The target is small ribosomal subunit protein bS6 from Chloroflexota.

Target sequence: MSKNRIYELTVLIHPQLEEDARKQLVEQITKMVSVGEGADEQIAVTHWGSRSMAYEIKNSREAYYVYFEGPMDGSKIREVERQFTYNDDILRYLFVRKED

Starting nanobody binder, numbered sequentially along the chain: QVQLVESGGGLVQAGGSLRLSCAASGLIFSINAIGWFRQAPGKEREFVAAIVLGVTLSYADSVKGRFTISRDNSKNTQYLQMNSLKPEDTAVYYCAASTSTRISLRGDYDYWGQGTQVTVSS

Backbone model:
């Protein structure tokens, strides 16, 4: 059982979400994927900004792309995916486990 | 439910270039990652390159700086531009796609093409 592997998480956020709300969402995601108290500081967050998508999702051909990289708790990923599914502001996401 | 067709393989002299194509059809909206793999005779299949969600690129160390992955959204096709080819690049090249929301880029993919032969002569 692996607890603290390095993951890359890409999240595509609906472009209509206002900047302040988007910042709050990004902080929320960081805390959700972090491995413990104070570990959210080990998650590097890169804002790639608005980009066109290959196809339309939830009536948008654009998304705001945010990239997270760092140690994440693999046991929490199913719950995080569930939270993303219920959030209409998240268009798409992908977890990539980095190789050793 | 996803079909991948590679093309563009062939014979080329060392130092030359080739562009491989991977055309996707079917439930293409479910594809989260597309990768290129290669297998030389007597060797294990190895990772070459991947594009994640159309934007994030990853390359094997052996091809960095020589190979470039790109995508044409209008044709649902991705490309592997291979420059400065070496005899050790000789292999069957495979396009692969993953529809999983949790993947390892160097691991198993859900869908695979038939492969296209690349031969680099000295």

All structures and binding outcomes here are computed predictions rather than measurements.

## Positions 32 and 55

What happens when the binder's Asn32 to Asp, in CDR1, is combined with Val55 to Tyr, in CDR2?

Result: The mutant is predicted to bind far worse. Asn32 hydrogen-bonds to target Arg92 and rests against Leu94, while Val55 touches target Tyr65. The mutant cannot be placed reliably on the target, and this pairing cannot show which mutation is responsible. Neither is kept.

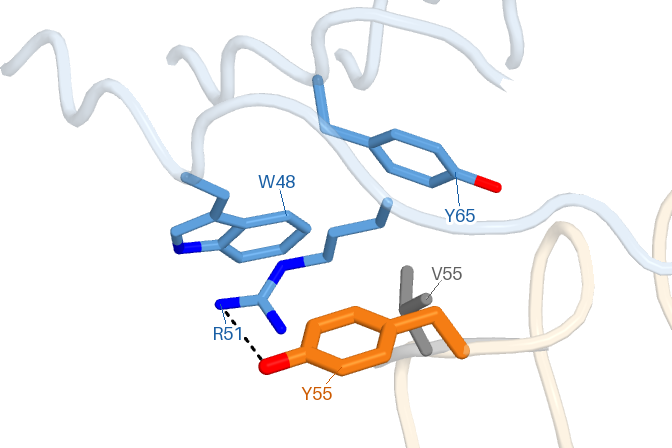
Val55 to Tyr, with the old side chain gray, the new one orange, and target Trp48, Arg51 and Tyr65 blue. The close-ups each come from a single predicted structure, whose polar contacts are dashed; the description keeps to bonds found in a majority of the models.

## Position 29

How does Phe29 to Ser, in CDR1, affect binding?

Result: It is predicted to strengthen binding and is carried forward. Serine retains phenylalanine's packing against target Tyr55 and its backbone hydrogen bond to Arg92. The backbone bond to Tyr55 disappears, as does one from binder Ile31 to target Arg92. These losses do not explain the gain, but the ring seems dispensable.

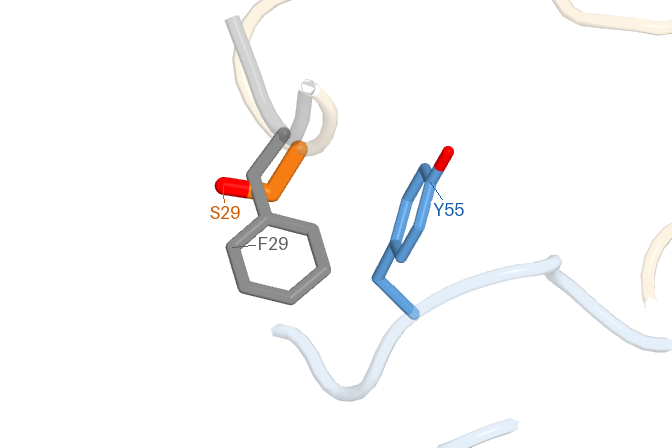
Phe29 to Ser beside target Tyr55.

## Position 102

What does Arg102 to Phe do in CDR3?

Result: Predicted binding is about the same, so arginine stays. Both side chains lie against target Ile77 and Phe95, and phenylalanine also reaches Tyr7. The extra contact brings no evident benefit.

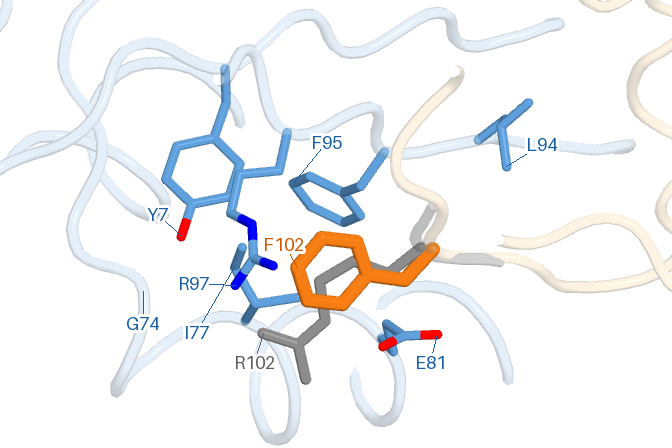
Arg102 to Phe among target Tyr7, Ile77, Glu81 and Phe95.

## Positions 101 and 104

How does CDR3 respond to Thr101 to Ser together with Ser104 to Ala?

Result: The pair is predicted to be harmful and is dropped. Ser101 preserves threonine's hydrogen bond to target Glu81, packing on Tyr93 and backbone pairing with Phe95. Ala104 loses serine's hydrogen bond to target Glu99 and only grazes Arg97. Either that lost bond or threonine's missing methyl group could matter.

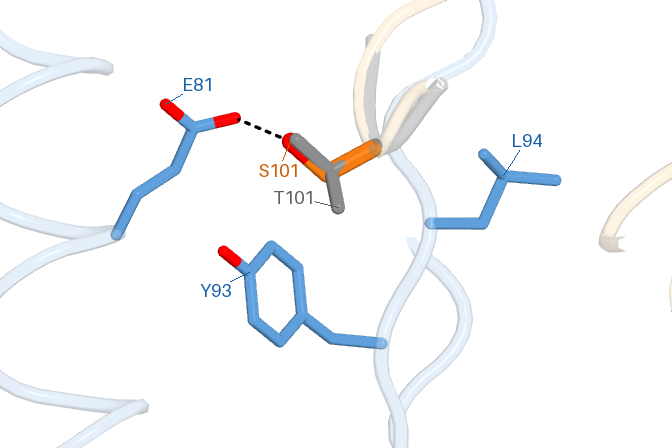
Thr101 to Ser near target Glu81, Tyr93 and Leu94.

## Positions 32 and 106

What follows from Asn32 to Ser in CDR1 plus Arg106 to Ile in CDR3?

Result: This mutant is predicted to bind more weakly than the best design so far and is set aside. Ser32 still touches target Leu94 but loses the hydrogen bond to Arg92. Ile106 trades a salt bridge with target Asp100 for packing against Glu99. Either loss may contribute, despite new backbone bonds from binder Ser30 and Ile31 to target Arg92.

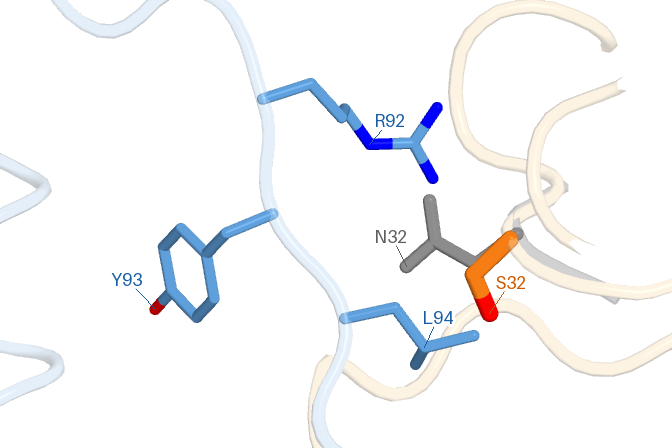
Asn32 to Ser beside target Arg92, Tyr93 and Leu94.

## Position 56

Does Thr56 to Tyr, in CDR2, make a difference?

Result: The mutation is predicted to be harmless, with no clear gain, and is not adopted. Threonine only brushes target Thr10, Trp48 and Tyr67. Tyrosine lies against Glu8, Trp48 and Tyr67 and hydrogen-bonds to Glu8, so a richer set of contacts need not improve a prediction.

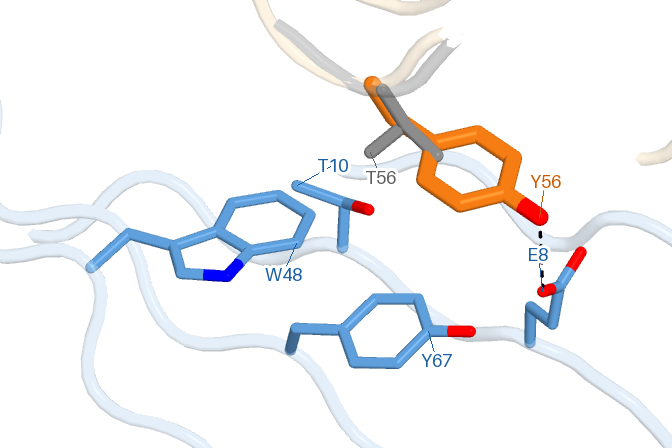
Thr56 to Tyr with target Glu8, Thr10, Trp48 and Tyr67.

## Positions 58 and 104

What is the effect of Ser58 to Lys in CDR2 alongside Ser104 to Arg in CDR3?

Result: Together they are predicted to stabilize the complex, and both are kept. Ser58 has no lasting target contact, whereas lysine forms a salt bridge with target Glu8. Arg104 gives up serine's hydrogen bond to target Glu99 and packs against Glu99 and Arg97, despite the latter's like charge.

Elsewhere, binder Arg106 settles against target Glu99, while binder Val52 and Leu105 lose contact with target Leu94 and Val96, respectively. The salt bridge plausibly helps, but the credit belongs to the pair.

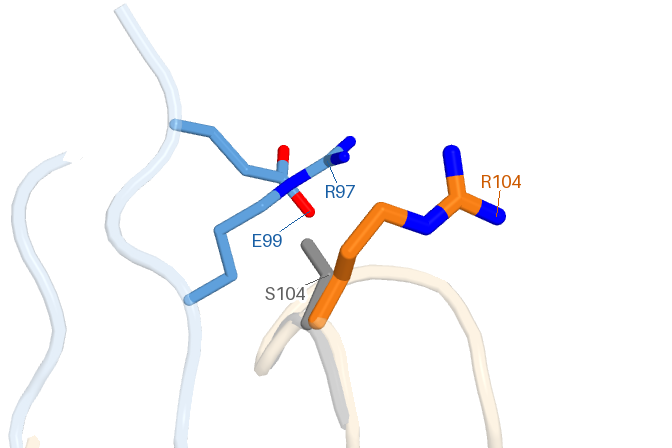
Ser104 to Arg next to target Arg97 and Glu99.

## Position 106

How does Arg106 to Leu fare in CDR3?

Result: Weaker binding is predicted, and arginine remains. Arg106 rests against target Glu99, but leucine finds no consistent partner. The shorter, greasy side chain may be poorly suited to reaching this acidic stretch.

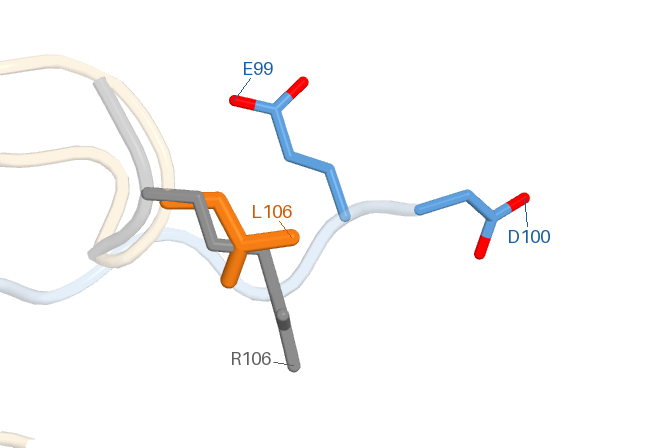
Arg106 to Leu near target Glu99 and Asp100.

## Position 32

What does Asn32 to Tyr do in CDR1?

Result: It is predicted to destabilize the complex and is discarded. Tyrosine spreads over target Arg92, Tyr93 and Leu94 but lacks asparagine's hydrogen bond to Arg92. Binder Ile31 regains its backbone bond to target Arg92, and binder Val52 touches target Leu94 again. These additions apparently cannot replace a well-placed amide.

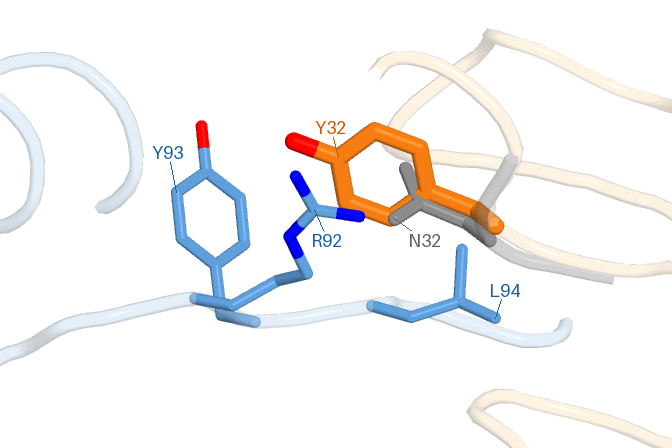
Asn32 to Tyr beside target Arg92, Tyr93 and Leu94.

## Position 103

What comes of Ile103 to Phe, in CDR3?

Result: The mutant is predicted to bind much more weakly, so isoleucine stays. Both residues pack against target Leu94 and Val96 and make backbone hydrogen bonds with Phe95 and Arg97. Binder Arg106 loses contact with target Glu99, which hardly explains so large a drop. Isoleucine's branched shape may suit this pairing with a target strand better than a bulky ring.

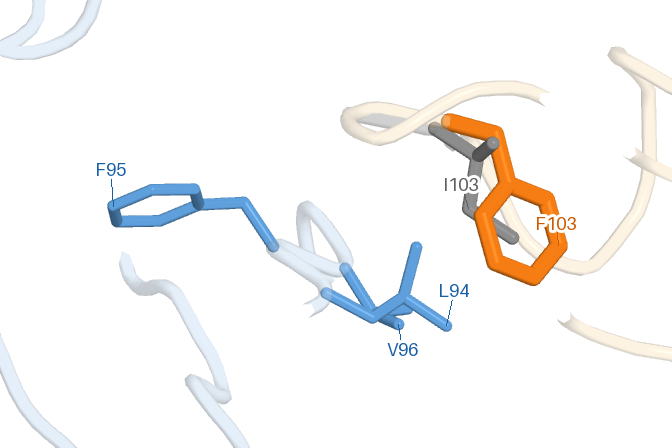
Ile103 to Phe against target Leu94, Phe95 and Val96.

## Positions 30 and 103

How do Ser30 to Lys in CDR1 and Ile103 to Pro in CDR3 act together?

Result: They are predicted to weaken binding sharply, and neither is retained. Lys30, like serine, merely skims target Arg92. Pro103 keeps the packing and the backbone bond to target Arg97 but loses the one to Phe95, as expected for a residue without a backbone NH. Binder Thr101 also loses its hold on target Glu81, Tyr93 and Phe95.

Binder Ser29, Ile31 and Val55 gain contacts with target Tyr55, Arg92 and Arg51, respectively. Disrupted strand pairing is the likely problem, though proline is not tested alone.

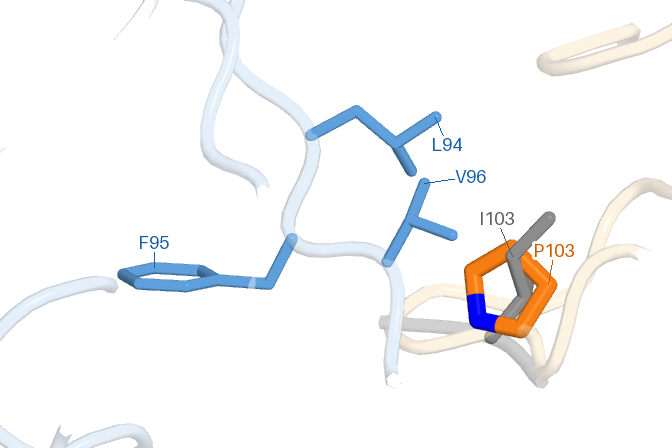
Ile103 to Pro against target Leu94, Phe95 and Val96.

## Positions 29 and 32

What if CDR1 takes both Ser29 to Asp and Asn32 to Asp?

Result: Far worse binding is predicted, and both are rejected. In the best design so far, Ser29 and Asn32 hydrogen-bond to target Arg92 and touch Tyr55 and Leu94, respectively. Two acids might seem to complement an arginine, yet no dependable bound arrangement emerges.

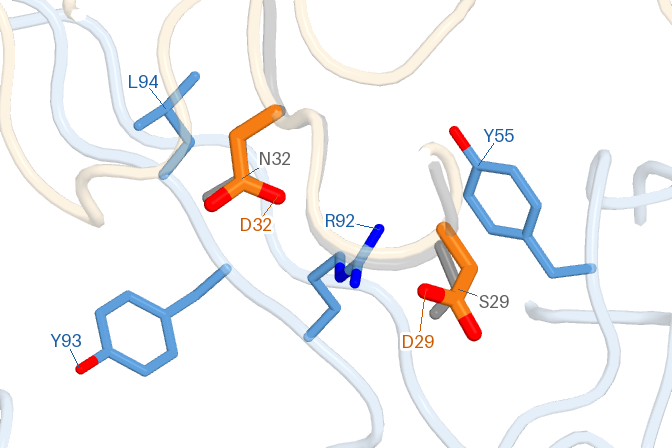
Ser29 to Asp and Asn32 to Asp with target Tyr55, Arg92, Tyr93 and Leu94.

## Position 104

How does Arg104 to Leu, in CDR3, change things?

Result: This mutation is predicted to be harmful and is not kept. Leucine removes the like charge beside target Arg97 and still packs there, but no longer reaches Glu99. Although binder Arg106 gains a salt bridge to target Glu99, arginine's length or charge seems useful at 104.

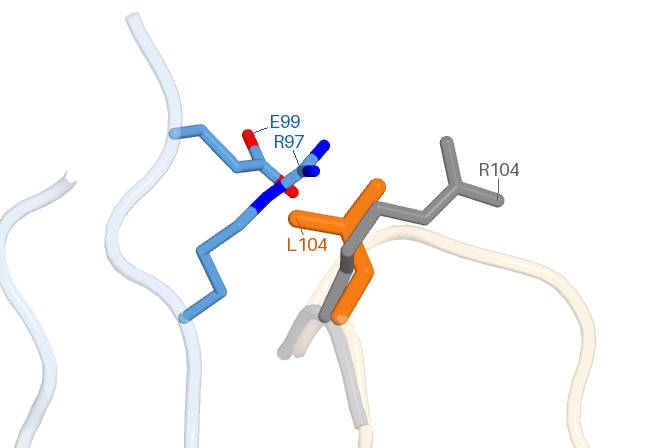
Arg104 to Leu next to target Arg97 and Glu99.

## Position 106

What about Arg106 to Tyr, in CDR3?

Result: Predicted binding barely changes, and arginine is retained. Tyrosine preserves the packing against target Glu99, while binder Arg102 gains contact with target Glu81. Since leucine loses the Glu99 contact, reach may matter more here than charge.

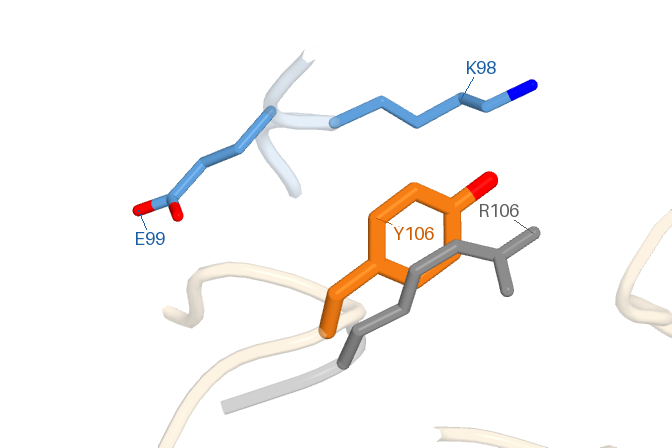
Arg106 to Tyr near target Lys98 and Glu99.

## Position 32

What does Asn32 to Asp do by itself in CDR1?

Result: It is predicted to destabilize the complex severely, so asparagine stays. Asn32 bonds to target Arg92 and touches Leu94, whereas the mutant has no reliable placement. This mutation could therefore account for both earlier mutants containing it. Aspartate has nearly the same shape, so the site may need the amide's hydrogen donor or resist burying a charge.

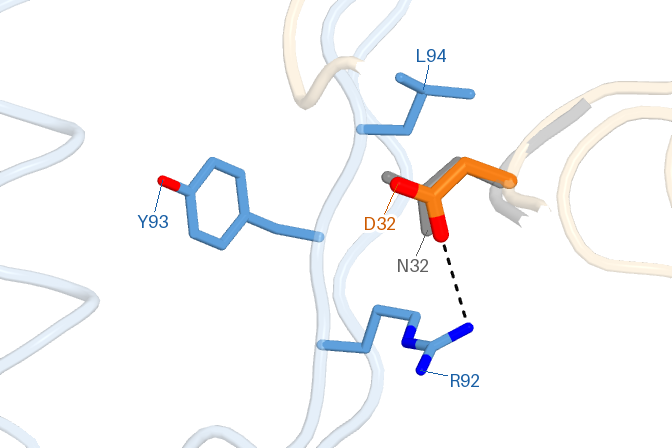
Asn32 to Asp beside target Arg92, Tyr93 and Leu94.

## Position 102

How does CDR3 take Arg102 to Val?

Result: The mutant is predicted to bind more tightly and becomes the best design so far. Arginine now lies against target Tyr7, Ile77 and Phe95, close to the like-charged Arg78. Valine touches only Phe95. Relieving repulsion may help, but phenylalanine also removes the charge without a gain, so valine's compact, strand-favoring shape may matter too.

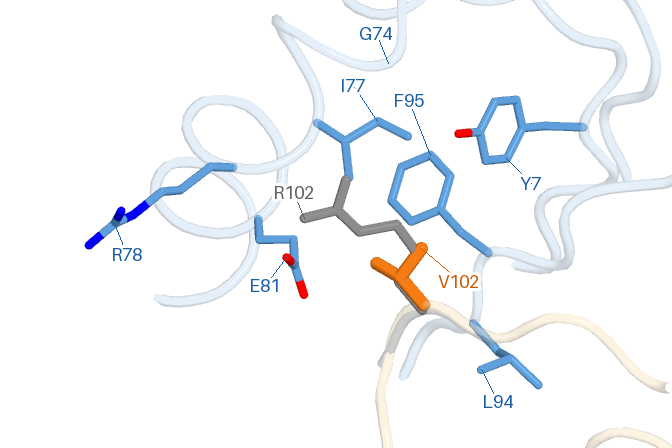
Arg102 to Val among target Tyr7, Ile77, Arg78 and Phe95.

## What the target wants

The best design overall carries Phe29 to Ser, Ser58 to Lys, Arg102 to Val and Ser104 to Arg, and is predicted to bind far better than the starting nanobody.

Final sequence: QVQLVESGGGLVQAGGSLRLSCAASGLISSINAIGWFRQAPGKEREFVAAIVLGVTLKYADSVKGRFTISRDNSKNTQYLQMNSLKPEDTAVYYCAASTSTVIRLRGDYDYWGQGTQVTVSS

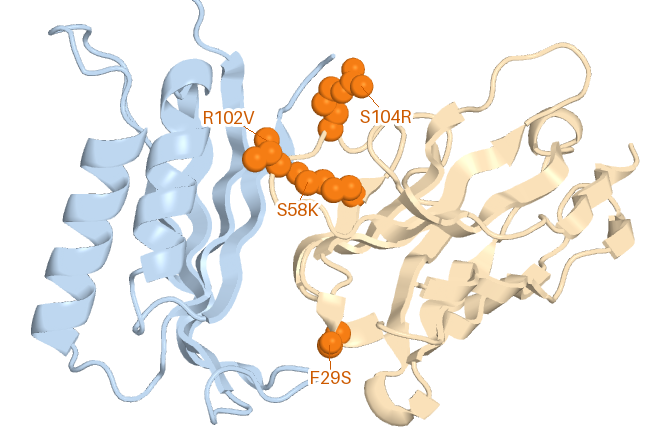
The final complex, with the target pale blue, the binder pale orange and the mutated side chains as orange spheres.

The predictions favor a binder whose Thr101 and Ile103 pair backbone to backbone with target Phe95 and Arg97. They prefer compact valine at 102 against target Phe95, and isoleucine at 103 over Leu94 and Val96. In CDR1, they favor serine at 29 beside target Tyr55 and a neutral asparagine at 32 bonding to Arg92.

Among the target's charged residues, the predictions favor binder Lys58 opposite Glu8 in combination with Arg104 beside Arg97, and arginine or tyrosine at 106. They argue against aspartate or tyrosine at 32, phenylalanine and probably proline at 103, and leucine at 104 or 106. Added aromatic contact at 56 or 102 brings no predicted benefit.